Engineer: The target is the bacterial nitrogenase molybdenum-iron cofactor biosynthesis protein NifB, possibly just one domain of it.

Target sequence: MLIAVTSRDGREINQHFGHAERFLIYEVDGGDARLVDERKIERYCTGESDHSQRAHILSSIAGALVGCRALVCAQIGPGPLMELERLGLEAFTADGPIKATLVELAKVL

Starting nanobody, numbered sequentially: EVQLVESGGGQVETGGSLRLSCQASGSILNFLFMAWFRQRPGKEREFVATINLDGDSTTYGSSVKGRFTISRDNAKSTVYLQMNSLKPEDTAVYYCYAQGRLSKSWGQGTQVTVSS

Predicted complex (target, then binder):
């Protein structure tokens, strides 16, 4: 299964959804997780965007996550969380080492 | 898996007040935040209020800001939504939500009906 993460350093899940400018895409299978892609996105939280611009950005973000079973980020607001779930993408919150965290999540998916 | 049970819904007149409760089956200190959502008739589920459980920071949807207050009682494993100055457009099923580390839970919902 494919799981997307937000990360500043490519080692830990340590980035807020709204501040991410890319997703790291991992394939998680049989107790292992490996990086398979990196997908650039527009940052969701700019502080100056109106509601219609945020909806457009979130739709673009959902498109970048095509084929992903889930997203894991350090924090995500309830608004974007609900929108992603409406689009069929489950969002989870955690911090810590990427690979160990994704293996743990895959057990409950 | 943590279960969430909402209560306190019912019928109230315009301008009235209700307090919703959401009781968790375990400690709410294990969550990163808890929130209330609602689904109005014929509408999508929408955000109402959230409380971060690491510092009591709160955020509200624009349609309820100034009228609704989210709060918590950790000893009772409960989050509250105080709803004041209720309007007919607040009529909805209200859902409790909790997000922890790699976990999330939804309540079953409680109906709030505000009559004219």
């Amino acid at each position: 299964m494919l799981i997307a993460v937000t990360s500043r350093d490519g080692r830990e899940i340590n980035q807020h959804f709204g501040h991410a400018e890319r997703f790291l895409i991992y394939e998680v299978d049989g107790g292992d997780a490996r990086l398979v892609d990196e997908r650039k996105i527009e940052r969701y939280c700019t502080g100056e965007s109106d509601h219609s611009q945020r909806a457009h950005i979130l739709s673009s973000i959902a498109g970048a996550l095509v084929g992903c079973r889930a997203l894991v980020c350090a924090q995500i607001g309830p608004g974007p969380l609900m929108e992603l779930e409406r689009l069929g993408l489950e969002a989870f919150t955690a911090d810590g080492p990427i690979k160990a965290t994704l293996v743990e999540l895959a057990k409950v998916l | 898996e943590v279960q969430l049970v909402e209560s306190g819904g019912g019928q109230v007149e315009t301008g009235g007040s209700l307090r919703l409760s959401c009781q968790a089956s375990g400690s709410i200190l294990n969550f990163l935040f808890m929130a209330w959502f609602r689904q109005r008739p014929g509408k999508e589920r929408e955000f109402v209020a959230t409380i971060n459980l690491d510092g009591d920071s709160t955020t509200y949807g624009s349609s309820v800001k100034g009228r609704f207050t989210i709060s918590r009682d950790n000893a009772k494993s409960t989050v509250y939504l105080q709803m004041n100055s209720l309007k007919p457009e607040d009529t909805a099923v209200y859902y409790c939500y909790a997000q922890g580390r790699l976990s999330k839970s939804w309540g079953q919902g409680t109906q709030v009906t505000v009559s004219s």

Analyst: All structures and binding effects here come from computation, not measurement.

Engineer: The first step changes the binder's Thr50 to Trp and Tyr97 to Gly. What happens?

Analyst: It ranks about level, so the starting design remains the template. In CDR2, Trp50 rests on target Pro78, as threonine did. In CDR3, Gly97 gives up tyrosine's contact with target Leu81, and binder Glu44 leaves target Arg86. A gain and a loss could be cancelling.

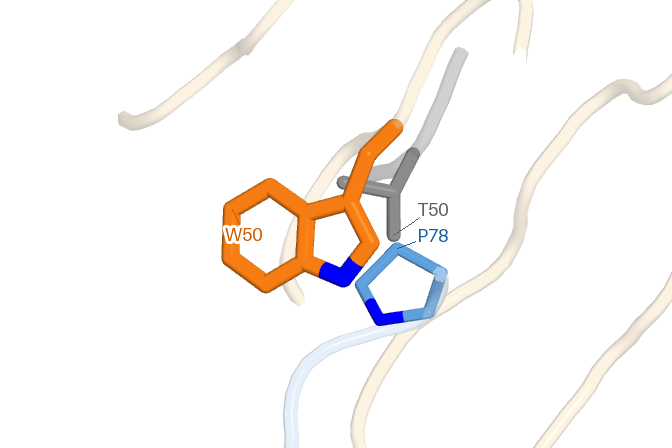
Thr50 to Trp beside target Pro78, with the old side chain gray, the new one orange and target residues blue. The close-ups each come from a single predicted structure, whose polar contacts are dashed; only those that persist from model to model count as bonds in the text.

Engineer: What about Leu32 to Asn with Phe33 to Tyr, in CDR1?

Analyst: The pair is predicted to bind better and becomes the template. Asn32 hydrogen-bonds to target Thr93, where leucine only packed. Phe33 hardly reached the target, but Tyr33 lies against Pro78 and hydrogen-bonds to the backbone of Ile76. Both add polar groups that find partners, so either could be responsible.

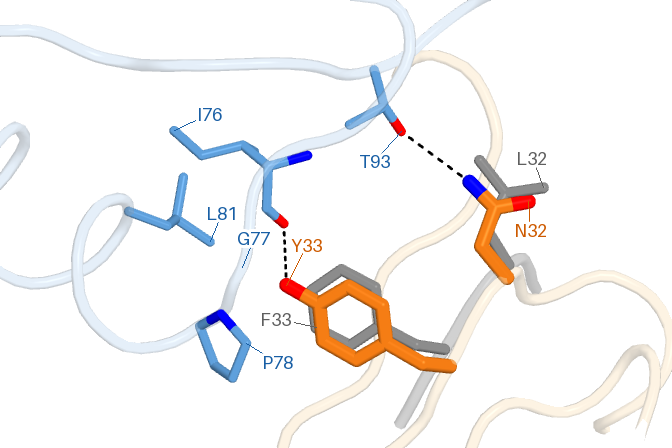
Leu32 to Asn and Phe33 to Tyr, with target Ile76, Pro78 and Thr93.

Engineer: And Arg101 to Asp, in CDR3?

Analyst: That ranks far lower and is dropped. Arginine lay against target Ala94 and formed a salt bridge with target Glu104. With aspartate, no reliable binding arrangement emerges, plausibly because two negative charges would meet.

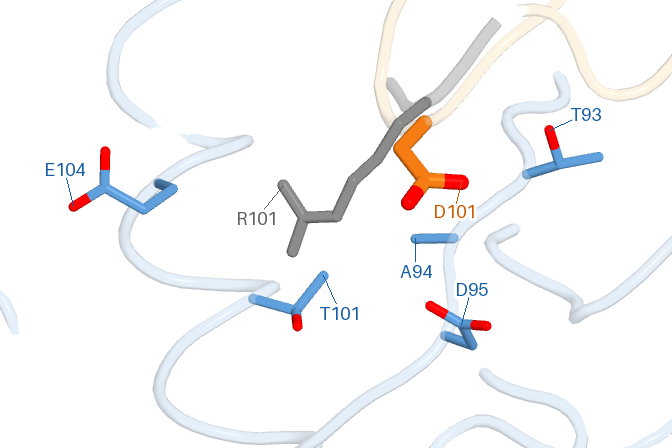
Arg101 to Asp near target Ala94 and Glu104.

Engineer: How does Arg101 to Tyr fare?

Analyst: It is expected to be a weaker binder, so arginine stays. Tyrosine keeps the Ala94 contact and hydrogen-bonds to target Glu104, but a neutral hydroxyl probably cannot replace the charge pairing. Binder Lys104 also loses its hydrogen bond to the backbone of target Ala91.

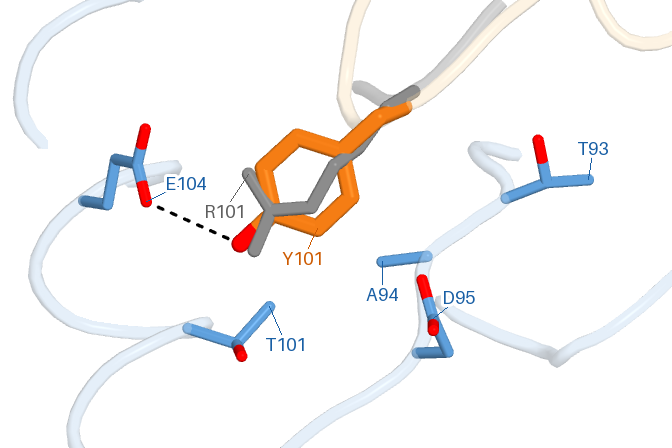
Arg101 to Tyr near target Ala94 and Glu104.

Engineer: What does Gln99 to His do, also in CDR3?

Analyst: It ranks higher and is carried forward. In the template, glutamine just rested on target Thr93. Histidine also hydrogen-bonds to it and reaches target Leu81, so a ring with polar nitrogens seems to suit this mixed surface. The gain comes despite binder Asn32 and the Gly100 backbone losing hydrogen bonds to Thr93.

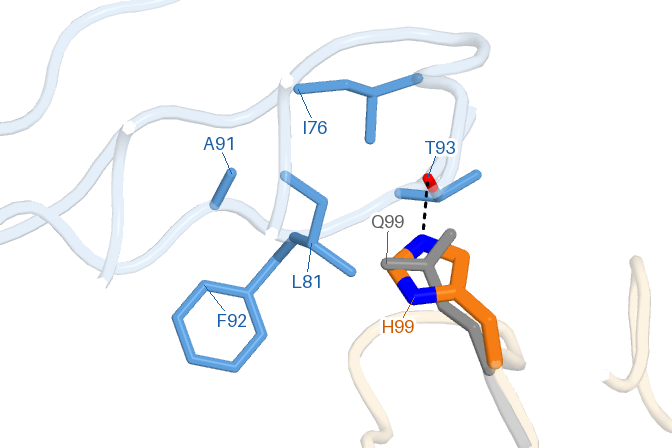
Gln99 to His with target Leu81, Phe92 and Thr93.

Engineer: Suppose Asn30 to Ser in CDR1 accompanies Ser103 to Arg in CDR3.

Analyst: That is inferior by the score, and neither is kept. Position 30 has no lasting target contact, and 103 only grazes target Phe92, before and after. Binder Tyr33 loses its bond to the Ile76 backbone, which may contribute.

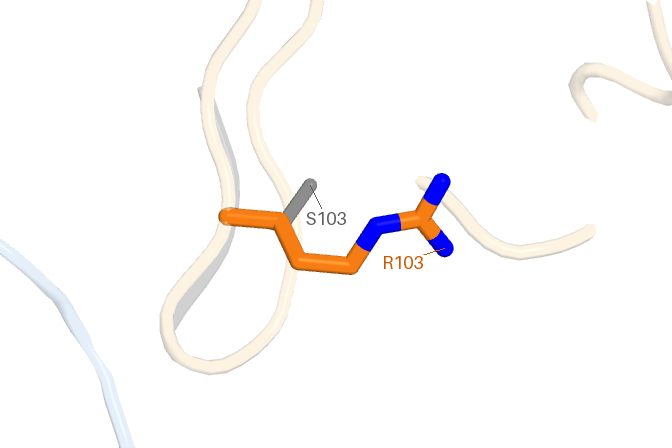
Ser103 to Arg, with no target residue close enough to draw.

Engineer: And Leu53 to Phe, in CDR2?

Analyst: Predicted binding is essentially unchanged, so the template stands. Neither side chain holds a contact with the target.

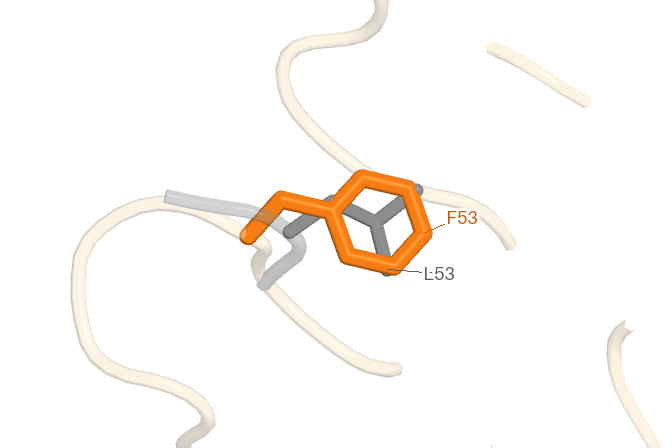
Leu53 to Phe, with no target residue nearby.

Engineer: What does Arg101 to Tyr give now that His99 is present?

Analyst: It is predicted to bind much worse and is set aside. Tyrosine still touches target Ala94, but now not even a hydrogen bond replaces the salt bridge to Glu104. A new contact between binder His99 and target Phe92 apparently cannot compensate.

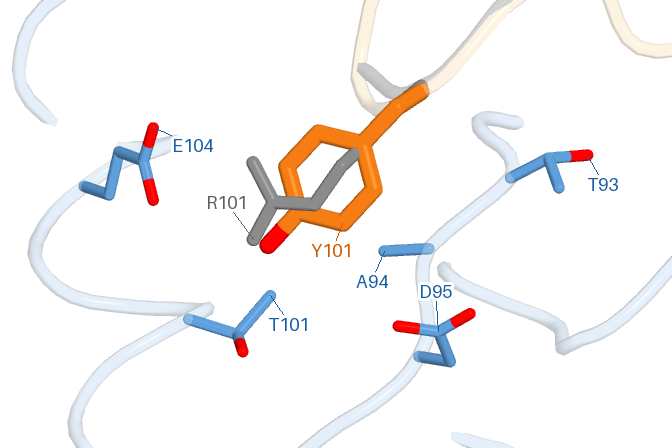
Arg101 to Tyr beside target Ala94 and Glu104.

Engineer: How about Tyr97 to Val with Ser103 to His?

Analyst: The variant ranks far below the template, which stays. Valine no longer reaches target Leu81, and His103 merely brushes target Phe92. Binder Asn32 regains its bond to Thr93, but His99 lets go of Thr93 and binder Lys104 leaves Phe92. The damage seems to spread along CDR3, though either change could cause it.

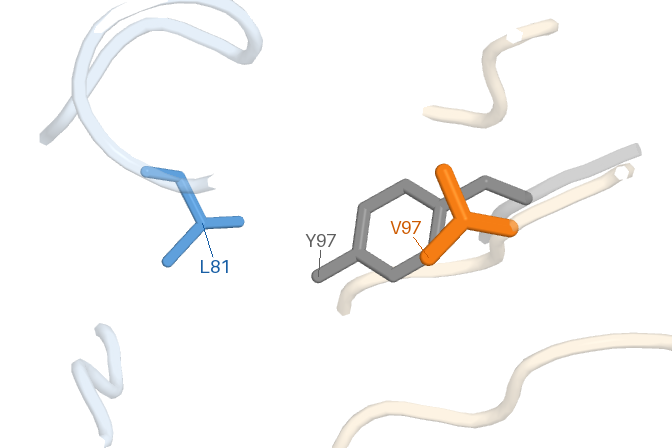
Tyr97 to Val beside target Leu81.

Engineer: Next are Met34 to Ile in CDR1 and Gly55 to Asp in CDR2.

Analyst: This design is expected to be a stronger binder and takes over as the template. Neither position steadily touches the target, before or after, so contacts do not explain the gain. An effect on loop shape is conceivable.

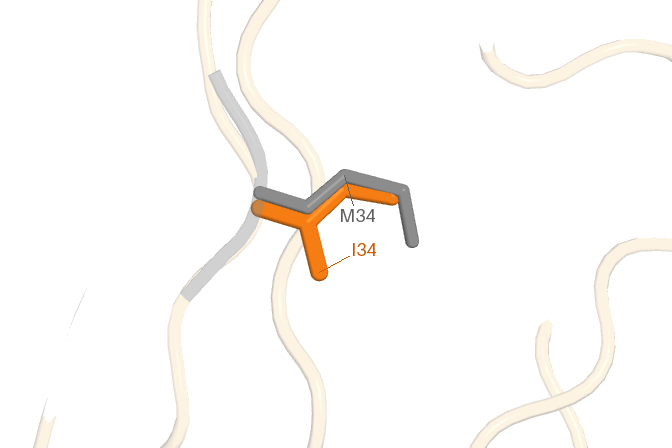
Met34 to Ile, with no target residue in range.

Engineer: What happens with Arg101 to Thr?

Analyst: It ranks lower and is discarded. Threonine preserves the contact with target Ala94 but is short and uncharged, and the salt bridge to target Glu104 disappears. Packing alone appears insufficient here.

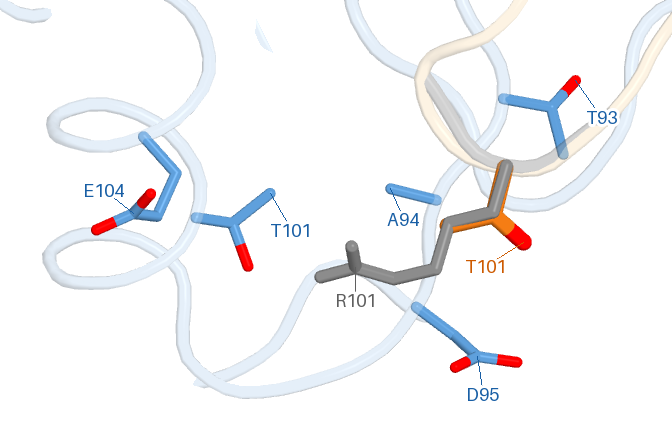
Arg101 to Thr near target Ala94 and Glu104.

Engineer: And Tyr97 to Leu with Ser103 to Thr?

Analyst: The pair is predicted to bind worse, so the template holds. Leucine only skims target Leu81, where tyrosine packed, and position 103 stays marginal to Phe92. Binder His99 swaps its Thr93 hydrogen bond for one to the Ala91 backbone, while Asn32 and the Gly100 backbone bond to Thr93. Added hydrogen bonds evidently do not guarantee a gain.

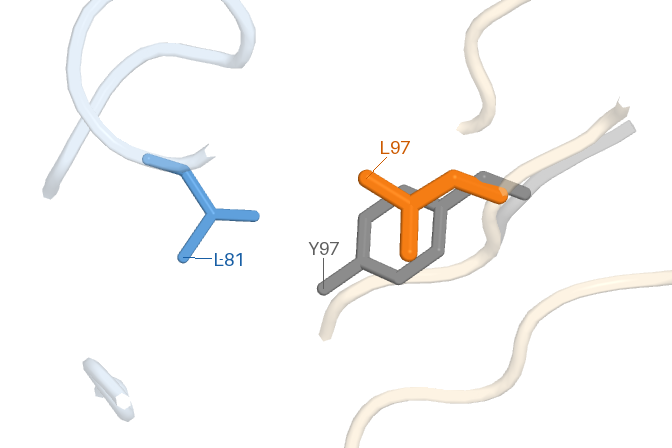
Tyr97 to Leu beside target Leu81.

Engineer: What of Gly100 to Asn with Arg101 to Ser?

Analyst: By the score it is far inferior, and it is dropped. The binder has no dependable placement. Serine cannot supply arginine's salt bridge, and asparagine adds bulk where glycine just brushed target Thr93, but this step cannot separate those effects.

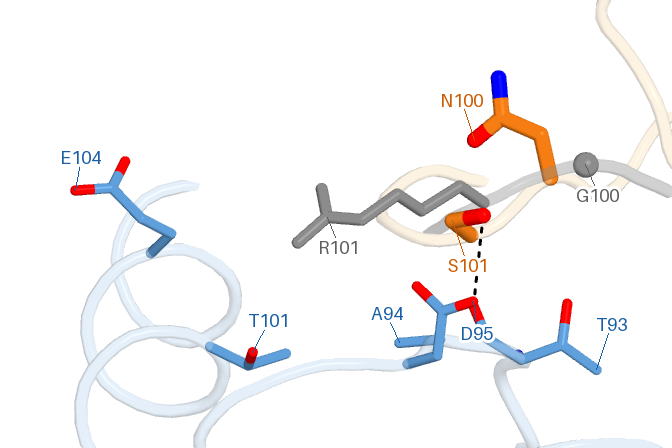
Gly100 to Asn and Arg101 to Ser, with target Thr93, Ala94 and Glu104.

Engineer: Take Arg101 to His with the binder's Lys104 to Trp.

Analyst: That is expected to be a much weaker binder and goes no further. Its position on the target is uncertain. Lysine touched target Phe92 and paired with Glu85 and Glu90, while arginine paired with target Glu104. Removing both positive charges probably leaves this acidic surface without partners.

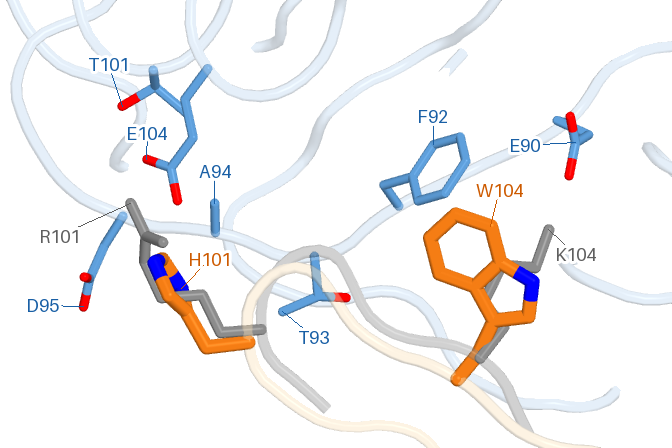
Arg101 to His and Lys104 to Trp, laid onto the earlier design's pose, with target Glu90, Phe92 and Glu104.

Engineer: And His99 to Glu with Arg101 to Glu?

Analyst: It ranks far lower, again without a trustworthy arrangement, and the template stays. The ring that met target Leu81 and Thr93 is gone, and the two new acids are likely unwelcome near the target's glutamates.

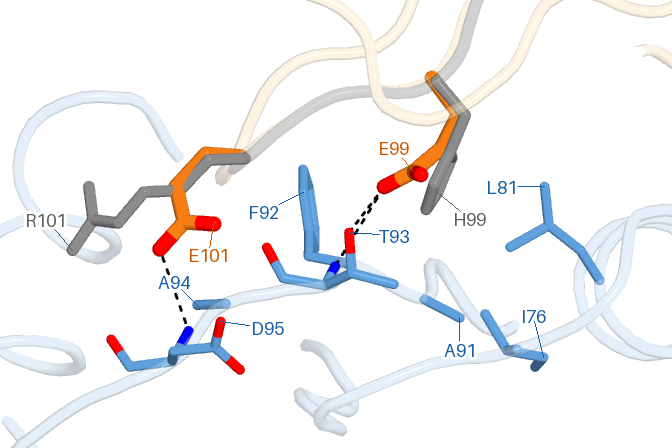
His99 to Glu and Arg101 to Glu, with target Leu81, Thr93 and Glu104.

Engineer: What does Asn30 to Ser do by itself?

Analyst: Its rank hardly moves, and it is not adopted. Neither residue engages the target, though binder Arg45 loses contact with target Met82. This suggests Ser103 to Arg drove the earlier paired loss, although the template has since changed.

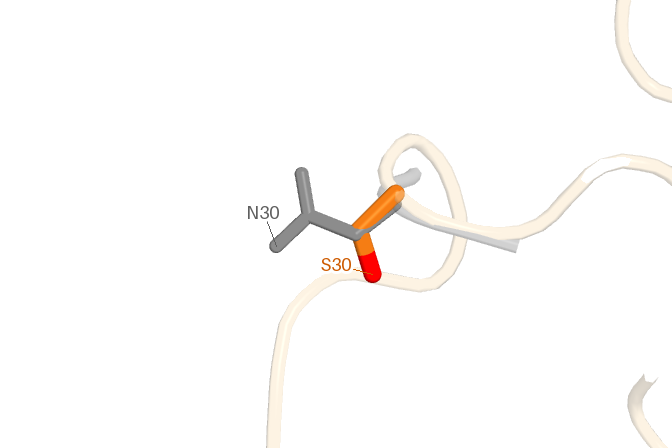
Asn30 to Ser, with no target residue nearby.

Engineer: How does Leu53 to Phe fare on the present template?

Analyst: This time it is superior by the score and becomes the template. There is still no steady target contact to explain it. The binder now carries Ile34 and Asp55, so the effect may depend on them.

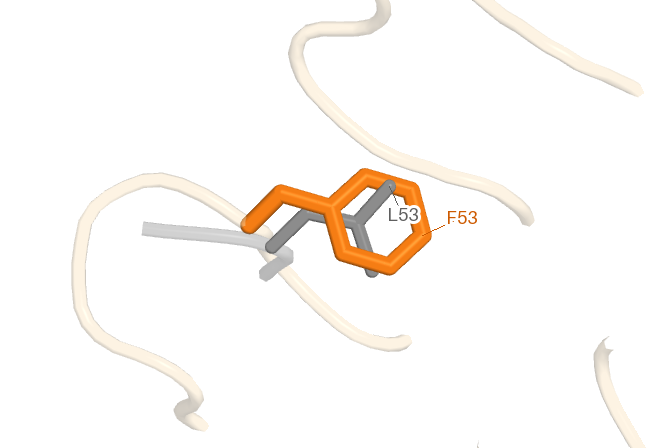
Leu53 to Phe, with no target residue in range.

Engineer: And Asn30 to Ser with Asp54 to Gly, in CDR1 and CDR2?

Analyst: The pair is predicted to bind about equally well, so the template is retained. Neither position has a persistent target contact in either version.

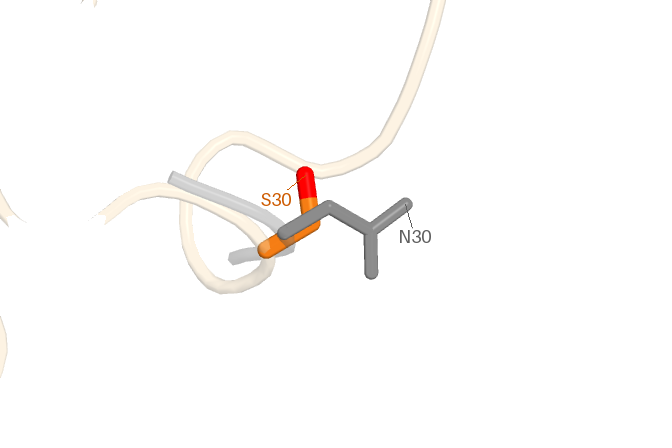
Asn30 to Ser, with no target residue close enough to draw.

Engineer: What about Gly100 to Asn alone?

Analyst: It is predicted to bind far worse and is not kept. No convincing complex emerges, even with Arg101 intact. Glycine scarcely touched target Thr93, so CDR3 may need its small size or backbone freedom.

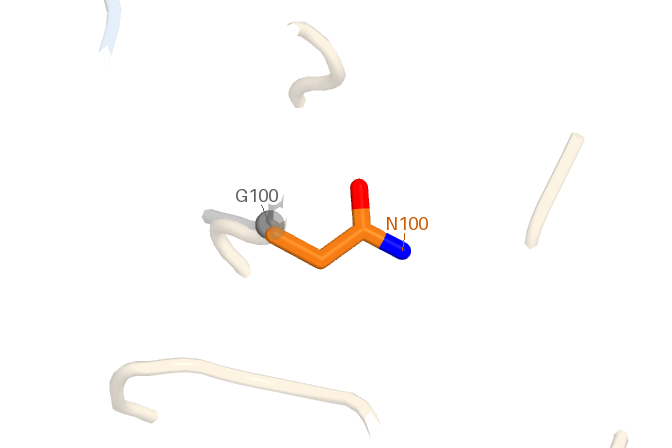
Gly100 to Asn, with no target residue nearby.

Engineer: Which design is best overall?

Analyst: The one combining Leu32 to Asn, Phe33 to Tyr, Met34 to Ile, Leu53 to Phe, Gly55 to Asp and Gln99 to His. It ranks far above the start, and its interface is predicted with confidence.

Final sequence: EVQLVESGGGQVETGGSLRLSCQASGSILNFNYIAWFRQRPGKEREFVATINFDDDSTTYGSSVKGRFTISRDNAKSTVYLQMNSLKPEDTAVYYCYAHGRLSKSWGQGTQVTVSS

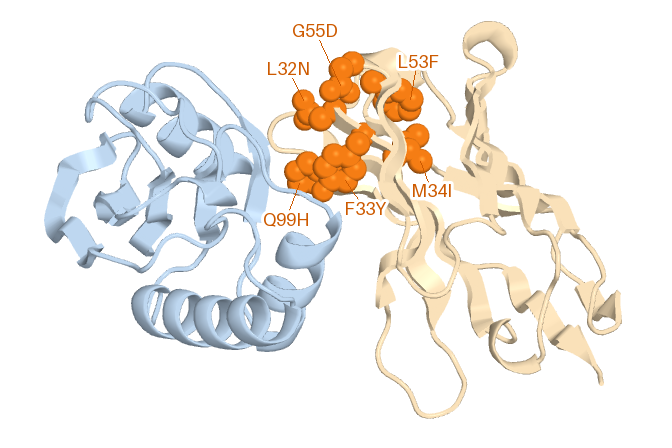
The final complex, with the target pale blue, the binder pale orange and side chains differing from the start as orange spheres.

Engineer: So what does this target want from a binder?

Analyst: The predictions favor positive side chains at binder 101 and 104: arginine for target Glu104, and lysine for Glu85 and Glu90, though that lysine is never changed alone. Between them, binder Leu102 forms a backbone hydrogen bond with the target strand at Thr93 and fits against Ala94, Thr101, Glu104 and Leu105. Histidine is favored at binder 99, meeting target Leu81, Phe92 and Thr93, and glycine at 100.

The target's helical Pro78, Leu81 and Met82 take mostly aromatic cover from binder Tyr33, Phe37, Phe47, Tyr97 and Trp106. Tyr33 also bonds to the Ile76 backbone, and binder Glu44 pairs with target Arg86. Ile34, Phe53 and Asp55 come with predicted gains that contacts leave unexplained.

The predictions argue against acidic or neutral replacements for Arg101, and against asparagine at 100. Shrinking Tyr97 or enlarging Ser103 never comes with a gain, though those changes appear only in pairs.